# Side-chain chemistry at a minibinder interface with GroES

This site on the co-chaperonin GroES of *Pediococcus pentosaceus* poses a mixed chemical problem. A hydrophobic stretch with a glycine turn leads into loops that present charges of both signs, backbone polar groups and a tyrosine. A 70-residue helical minibinder has to cover the nonpolar surface without stranding the polar groups away from water.

Target sequence: MLKPLGDRVILEAKDEEEQTVGGIVLASNAKEKSQTGKIIAVGNGTVLDNGQTVPMNVKVGDTVVYDKYAGTEVSYEDKKYLVVHEKDLVAVVE

Starting binder: SMSFMELYYAMLPMLDEMVRKGKITKRERDIIRQYVFDLKPAYDDHEGQAQRKIKAEARELYEQFRRKLQ

Computed backbone of the complex, before any changes:
Amino acid sequence: MLKPLGDRVILEAKDEEEQTVGGIVLASNAKEKSQTGKIIAVGNGTVLDNGQTVPMNVKVGDTVVYDKYAGTEVSYEDKKYLVVHEKDLVAVVE
Amino acid sequence: SMSFMELYYAMLPMLDEMVRKGKITKRERDIIRQYVFDLKPAYDDHEGQAQRKIKAEARELYEQFRRKLQ
């Protein structure tokens, strides 16, 4: 199990649906700026210079909206994950 | 290797050529062209790895255009 450090979260992001137009495959909707994903791990939060930890505002199991170009892909045990900072999350889907 | 702007400007006339050669319709060209247009503000609004992801997306699309015209 990956444990994210600092203010990072790990998402199980869905593969982006492809669109085919005229035999040309488009990787994503051209106007779509965000995607949804499920949080599978949450870091302990940023430690400030005074030693206090900034609490995370999300938890494991939350579905979140994030910028589709944000984050770093990480492969672990033959599965792909997306690691983002909490600030890259736009909203929690309720 | 081509920069993002080189890819961007190369792809636009290729779409018109695809219409002229009957490879895609004008409606299909308009849809694809808008996708290409939207890549530029996305590229400009990001930095670092995100820009590299957007450039890689543009390169893959350019290669598809090349194959369509061959």
């Amino acid at each position: 199990m990956l444990k994210p450090l600092g203010d990072r979260v790990i998402l199980e992001a869905k593969d982006e649906e492809e669109q085919t137009v005229g035999g040309i495959v488009l990787a994503s909707n051209a106007k779509e700026k965000s995607q949804t994903g499920k949080i599978i791990a949450v870091g302990n939060g940023t430690v400030l210079d005074n030693g206090q930890t900034v609490p995370m505002n999300v938890k494991v199991g939350d579905t979140v909206v994030y910028d589709k170009y944000a984050g770093t892909e990480v492969s672990y045990e033959d599965k792909k994950y997306l690691v983002v900072h909490e600030k890259d999350l736009v909203a929690v889907v309720e | 290797s081509m920069s993002f702007m080189e890819l961007y400007y190369a792809m636009l006339p290729m779409l018109d050529e695809m219409v002229r050669k009957g490879k895609i319709t004008k409606r299909e060209r308009d849809i694809i062209r808008q996708y290409v247009f939207d890549l530029k503000p996305a590229y400009d609004d990001h930095e670092g790895q995100a820009q590299r992801k957007i450039k890689a997306e543009a390169r893959e699309l350019y290669e598809q255009f090349r194959r369509k015209l061959q």

All structures and effects on binding are computed, so they are plausible estimates rather than measurements. Each variant is compared with the baseline, the best design up to that point. Residues belong to the binder unless labelled as the target's.

## The faces of helices 2 and 3

Y35N + I54M ranks about level with the starting design, which remains the baseline. On helix 2, asparagine keeps the tyrosine's contact with target L26 but loses target S28. On helix 3, methionine rests against target Y69 as isoleucine does, suggesting that another nonpolar side chain can serve there.

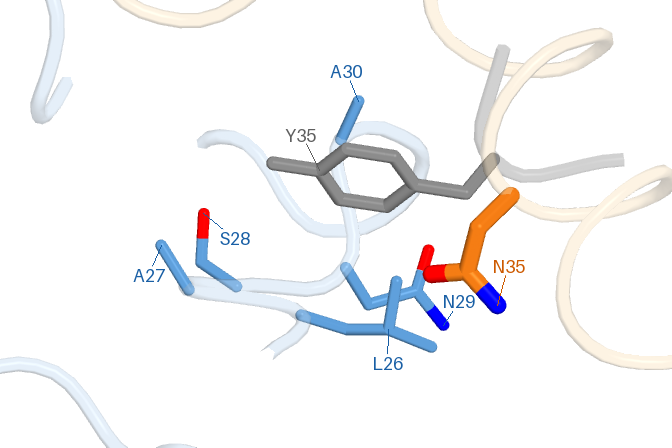
Y35N beside target L26 and S28, with the old side chain gray, the new one orange and target residues blue. Throughout, dashed lines are the polar contacts of just the one model drawn; a bond that most other predictions lack is treated as absent in the text.

I54D + K68V ranks far worse. The variant cannot be placed on the target with confidence, so its contacts are unknown. In the baseline, I54 meets target Y69, while K68, late in helix 3, touches target I24 and hydrogen-bonds to the backbone of target G22. The cost of burying a carboxylate against an aromatic ring is a plausible cause, although neither mutation is isolated.

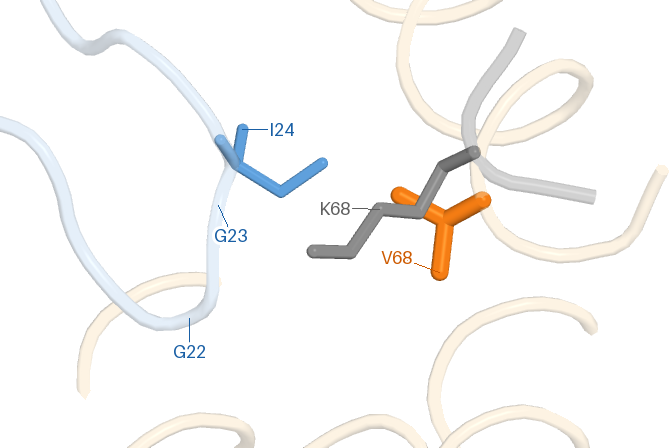
K68V near target G22, G23 and I24.

I32L + A42F, both on helix 2, is expected to hurt. Leucine adds target L26 to its neighbors, and phenylalanine spreads across target A30 through K33 and Y69, where alanine only grazes the tyrosine. However, H46 loses its hydrogen bond to target D67, so the extra bulk may unsettle nearby polar contacts.

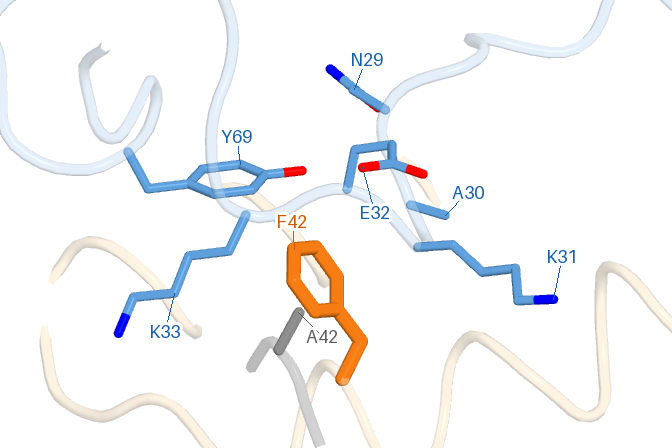
A42F with target A30 through K33 and Y69.

P13A + Q49R + R59M leaves the prediction essentially unchanged. Positions 13 and 59, on helices 1 and 3, have no lasting contact with the target. On helix 3, arginine at 49 turns a marginal contact into a hydrogen bond with target T72, while E57 loses its bond to target Y69.

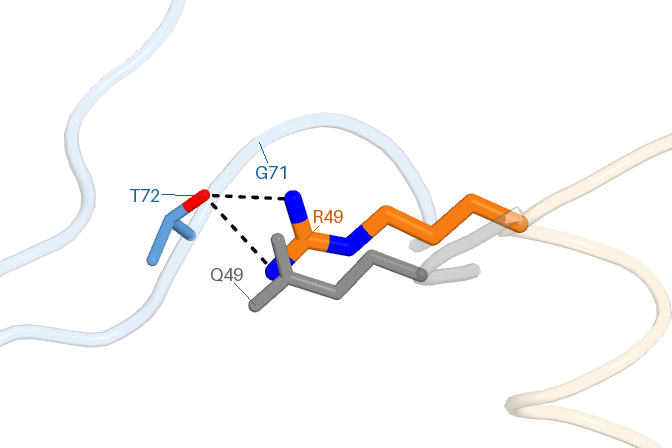
Q49R beside target G71 and T72.

K23I + I31M + K68N comes out even with the baseline. Loop position 23 still only brushes target G22, and methionine preserves the helix 2 contact with target V21. Asparagine at 68 gives up the backbone bond to target G22 and most of the contact with target I24, which suggests that these lysine interactions are dispensable.

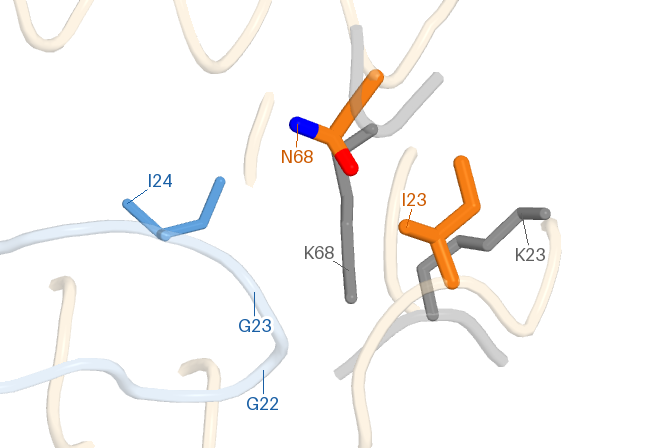
K68N and K23I around target G22, G23 and I24.

Q34R + F37L + Q49R is computed to be neutral. The two helix 2 positions do not engage the target before or after mutation. R49 again bonds to target T72, and again no benefit is apparent.

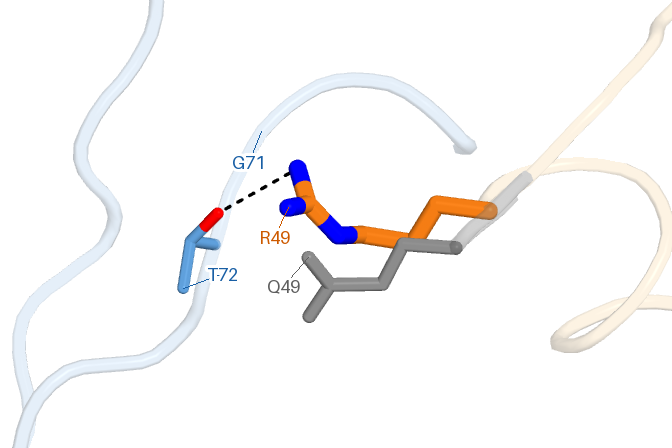
Q49R with target G71 and T72.

## The connecting loop and helix 3

H46R + Q49R + E63R ranks better and becomes the baseline. In the loop between helices 2 and 3, arginine replaces histidine's hydrogen bond to target D67 with a salt bridge and stays against target Y69. R49 makes only glancing contact, and R63 on helix 3 makes none that persists. The likeliest contributor is therefore R46, which carries the dependable positive charge that histidine lacks.

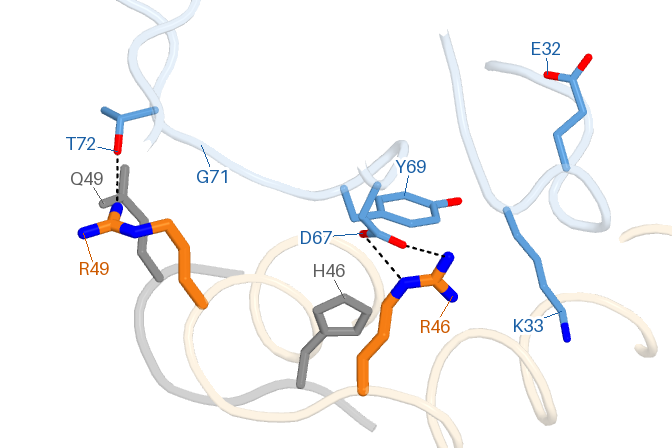
H46R and Q49R with target D67, Y69, G71 and T72.

I54L + Q64F comes out behind in the prediction. Leucine maintains contact with target Y69. Further along helix 3, phenylalanine still touches target V25 but cannot reproduce glutamine's hydrogen bond to its backbone, and it also loses target I24. These losses may explain the result, though leucine's different shape could contribute.

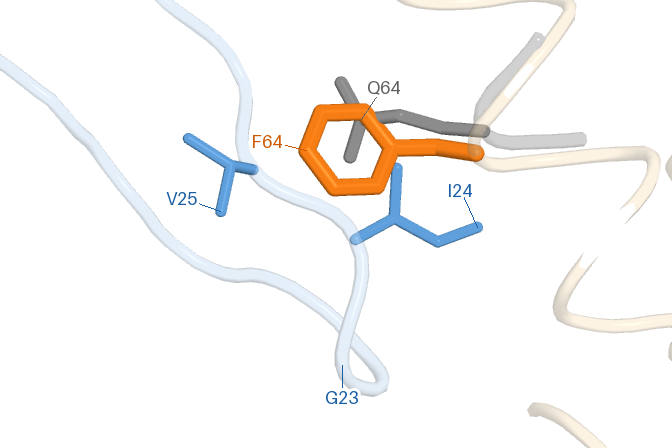
Q64F beside target I24 and V25.

R46H + R49L is computed to be unfavorable. Leucine, like arginine, hardly reaches target G71 and T72, whereas histidine reduces the salt bridge with target D67 to a hydrogen bond. This reversal strengthens the inference that charge at 46 matters.

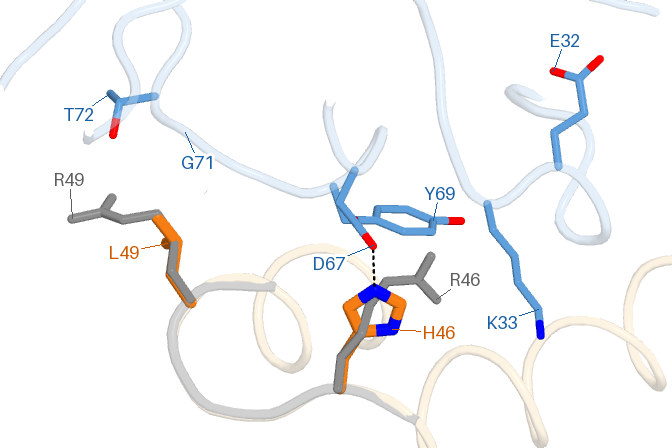
R46H and R49L near target D67, Y69, G71 and T72.

## Helix 2 and the target's charged loop

E28D + D38N + A42H, all on helix 2, makes no appreciable difference to the ranking and is not retained. Aspartate at 28 keeps glutamate's contacts with target V21 and G22. Histidine reaches further than alanine, bonding to the backbone of target A30 and lying against target K33 and Y69. Meanwhile, asparagine at 38 largely loses aspartate's contact with target K31.

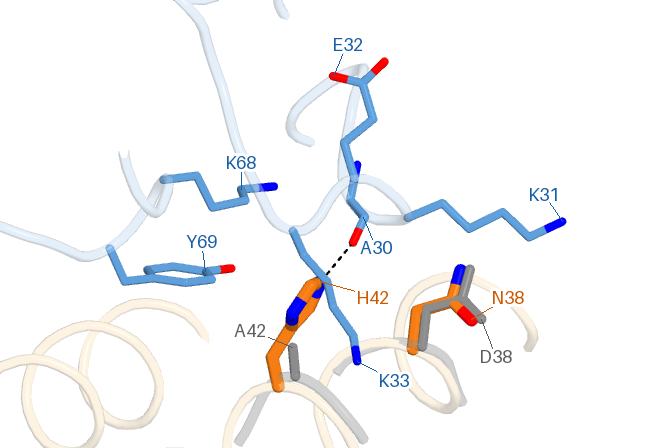
A42H and D38N with target A30, K31, K33 and Y69.

E28D + A42H comes out ahead in the prediction and is carried forward. Both residues make the contacts just described, with histidine supplying a ring and a hydrogen-bonding group together. The only difference from the preceding variant is that D38 remains, so aspartate is preferred to asparagine in this setting, plausibly because it complements the positive charge of target K31.

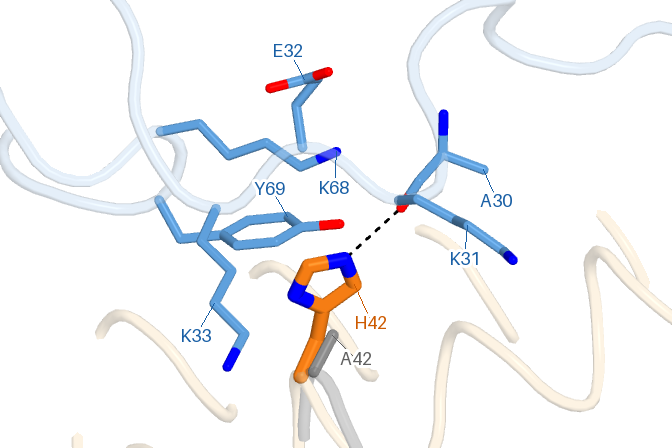
A42H among target A30, K33 and Y69.

P41E + R49A is expected to help slightly and joins the baseline. Proline at 41 has no stable target partner, whereas glutamate forms a salt bridge with target K33 and may also regularize helix 2. Alanine at 49 forfeits the hydrogen bond to target T72, consistent with earlier signs that this bond adds little.

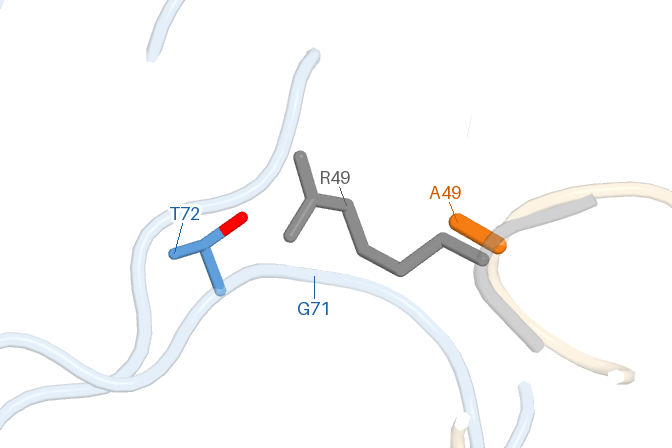
R49A beside target G71 and T72.

## Around target Y69

E57L + L61I, both on helix 3, ranks worse. Leucine exchanges glutamate's hydrogen bond to target Y69 for nonpolar contact, and isoleucine at 61 settles more firmly against target L26. K53 also loses its bond to the backbone of target Y69. Because earlier variants lose the E57 bond to this tyrosine without penalty, that loss alone is an incomplete explanation.

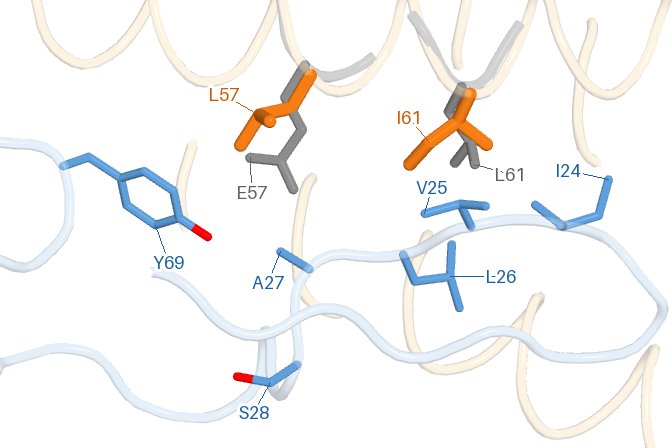
L61I and E57L with target L26 and Y69.

Y35I + R46W falls behind the baseline in the prediction. Isoleucine retains contact with target L26 and A30 but lacks the hydroxyl to bond with the backbone of target A27. Tryptophan covers target D67, Y69 and A70 at the expense of the salt bridge. Given the earlier tolerance of asparagine at 35, the missing charge is the more probable cause.

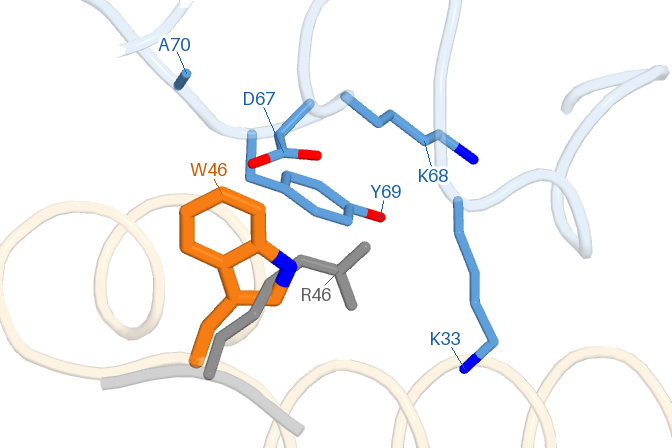
R46W against target D67, Y69 and A70.

I24S + K53I is expected to hurt. Serine in the binder's loop loses isoleucine's contact with target G22. On helix 3, isoleucine at 53 still touches target Y69 but cannot replace lysine's hydrogen bonds to the backbone of target Y69, A70 and G71. An ammonium group suits a cluster of backbone carbonyls, so removing it is probably costly, although either mutation could be responsible.

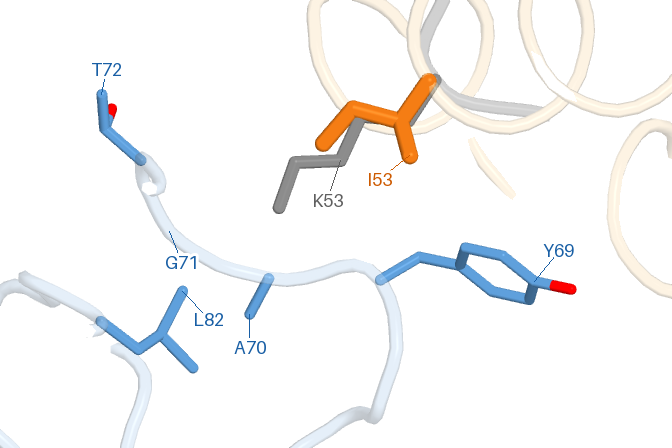
K53I beside target Y69, A70 and G71.

I32L + H42R is computed to be strongly unfavorable. Leucine preserves the contacts with target V21 and I24. Arginine hydrogen-bonds to target Y69 and the backbone of target N29, A30 and E32, but brings its positive charge close to target K68. Both E41 and D45 lose their salt bridges to target K33. Repulsion and broken ion pairs seem to outweigh the added bonds, though I32L, present in an earlier unfavorable variant too, may share the blame.

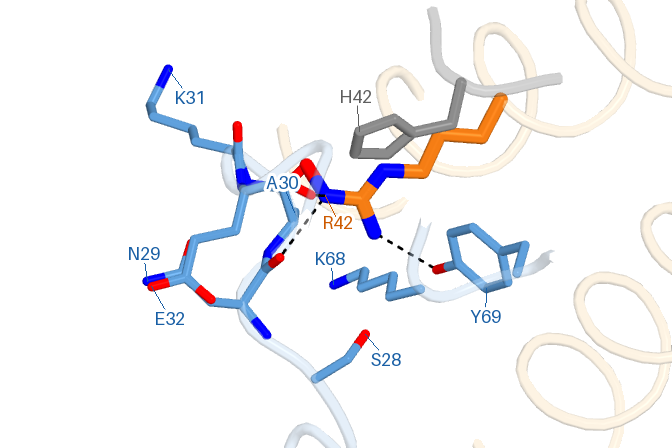
H42R among target N29, A30, E32, K68 and Y69.

## The complete interface

The best design carries E28D + P41E + A42H + H46R + Q49A + E63R. It ranks far better than the start, and its interface is predicted with confidence.

Final binder: SMSFMELYYAMLPMLDEMVRKGKITKRDRDIIRQYVFDLKEHYDDREGAAQRKIKAEARELYRQFRRKLQ

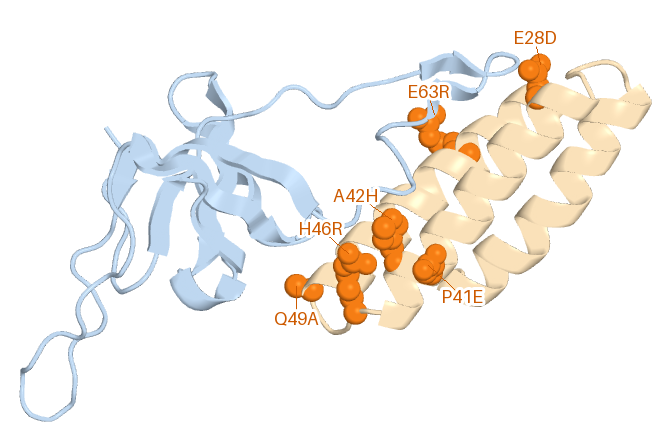
The final complex, with the target pale blue, the binder pale orange and side chains that differ from the start as orange spheres.

Along the hydrophobic stretch from target V21 to L26, the predictions favor a design with nonpolar cover from I24, I31, I32, Y35 and F65, edged by D28. They also favor side chains that hydrogen-bond to the target's backbone: glutamine at 64, lysine at 53 and histidine at 42. Around target Y69, the preferred arrangement includes a nonpolar residue at 54 and glutamate at 57.

At the charged loops, the predictions favor arginine at 46 opposite target D67, and acidic residues at 38, 41 and 45 facing target K31 and K33. Position 49 can be small. Although they come from combined mutations, the results argue against an acid at 54, arginine or phenylalanine at 42 together with leucine at 32, and hydrophobic replacements at 46, 53, 57 or 64. Added contact appears to help most when it preserves the surrounding charge pairs and backbone hydrogen bonds.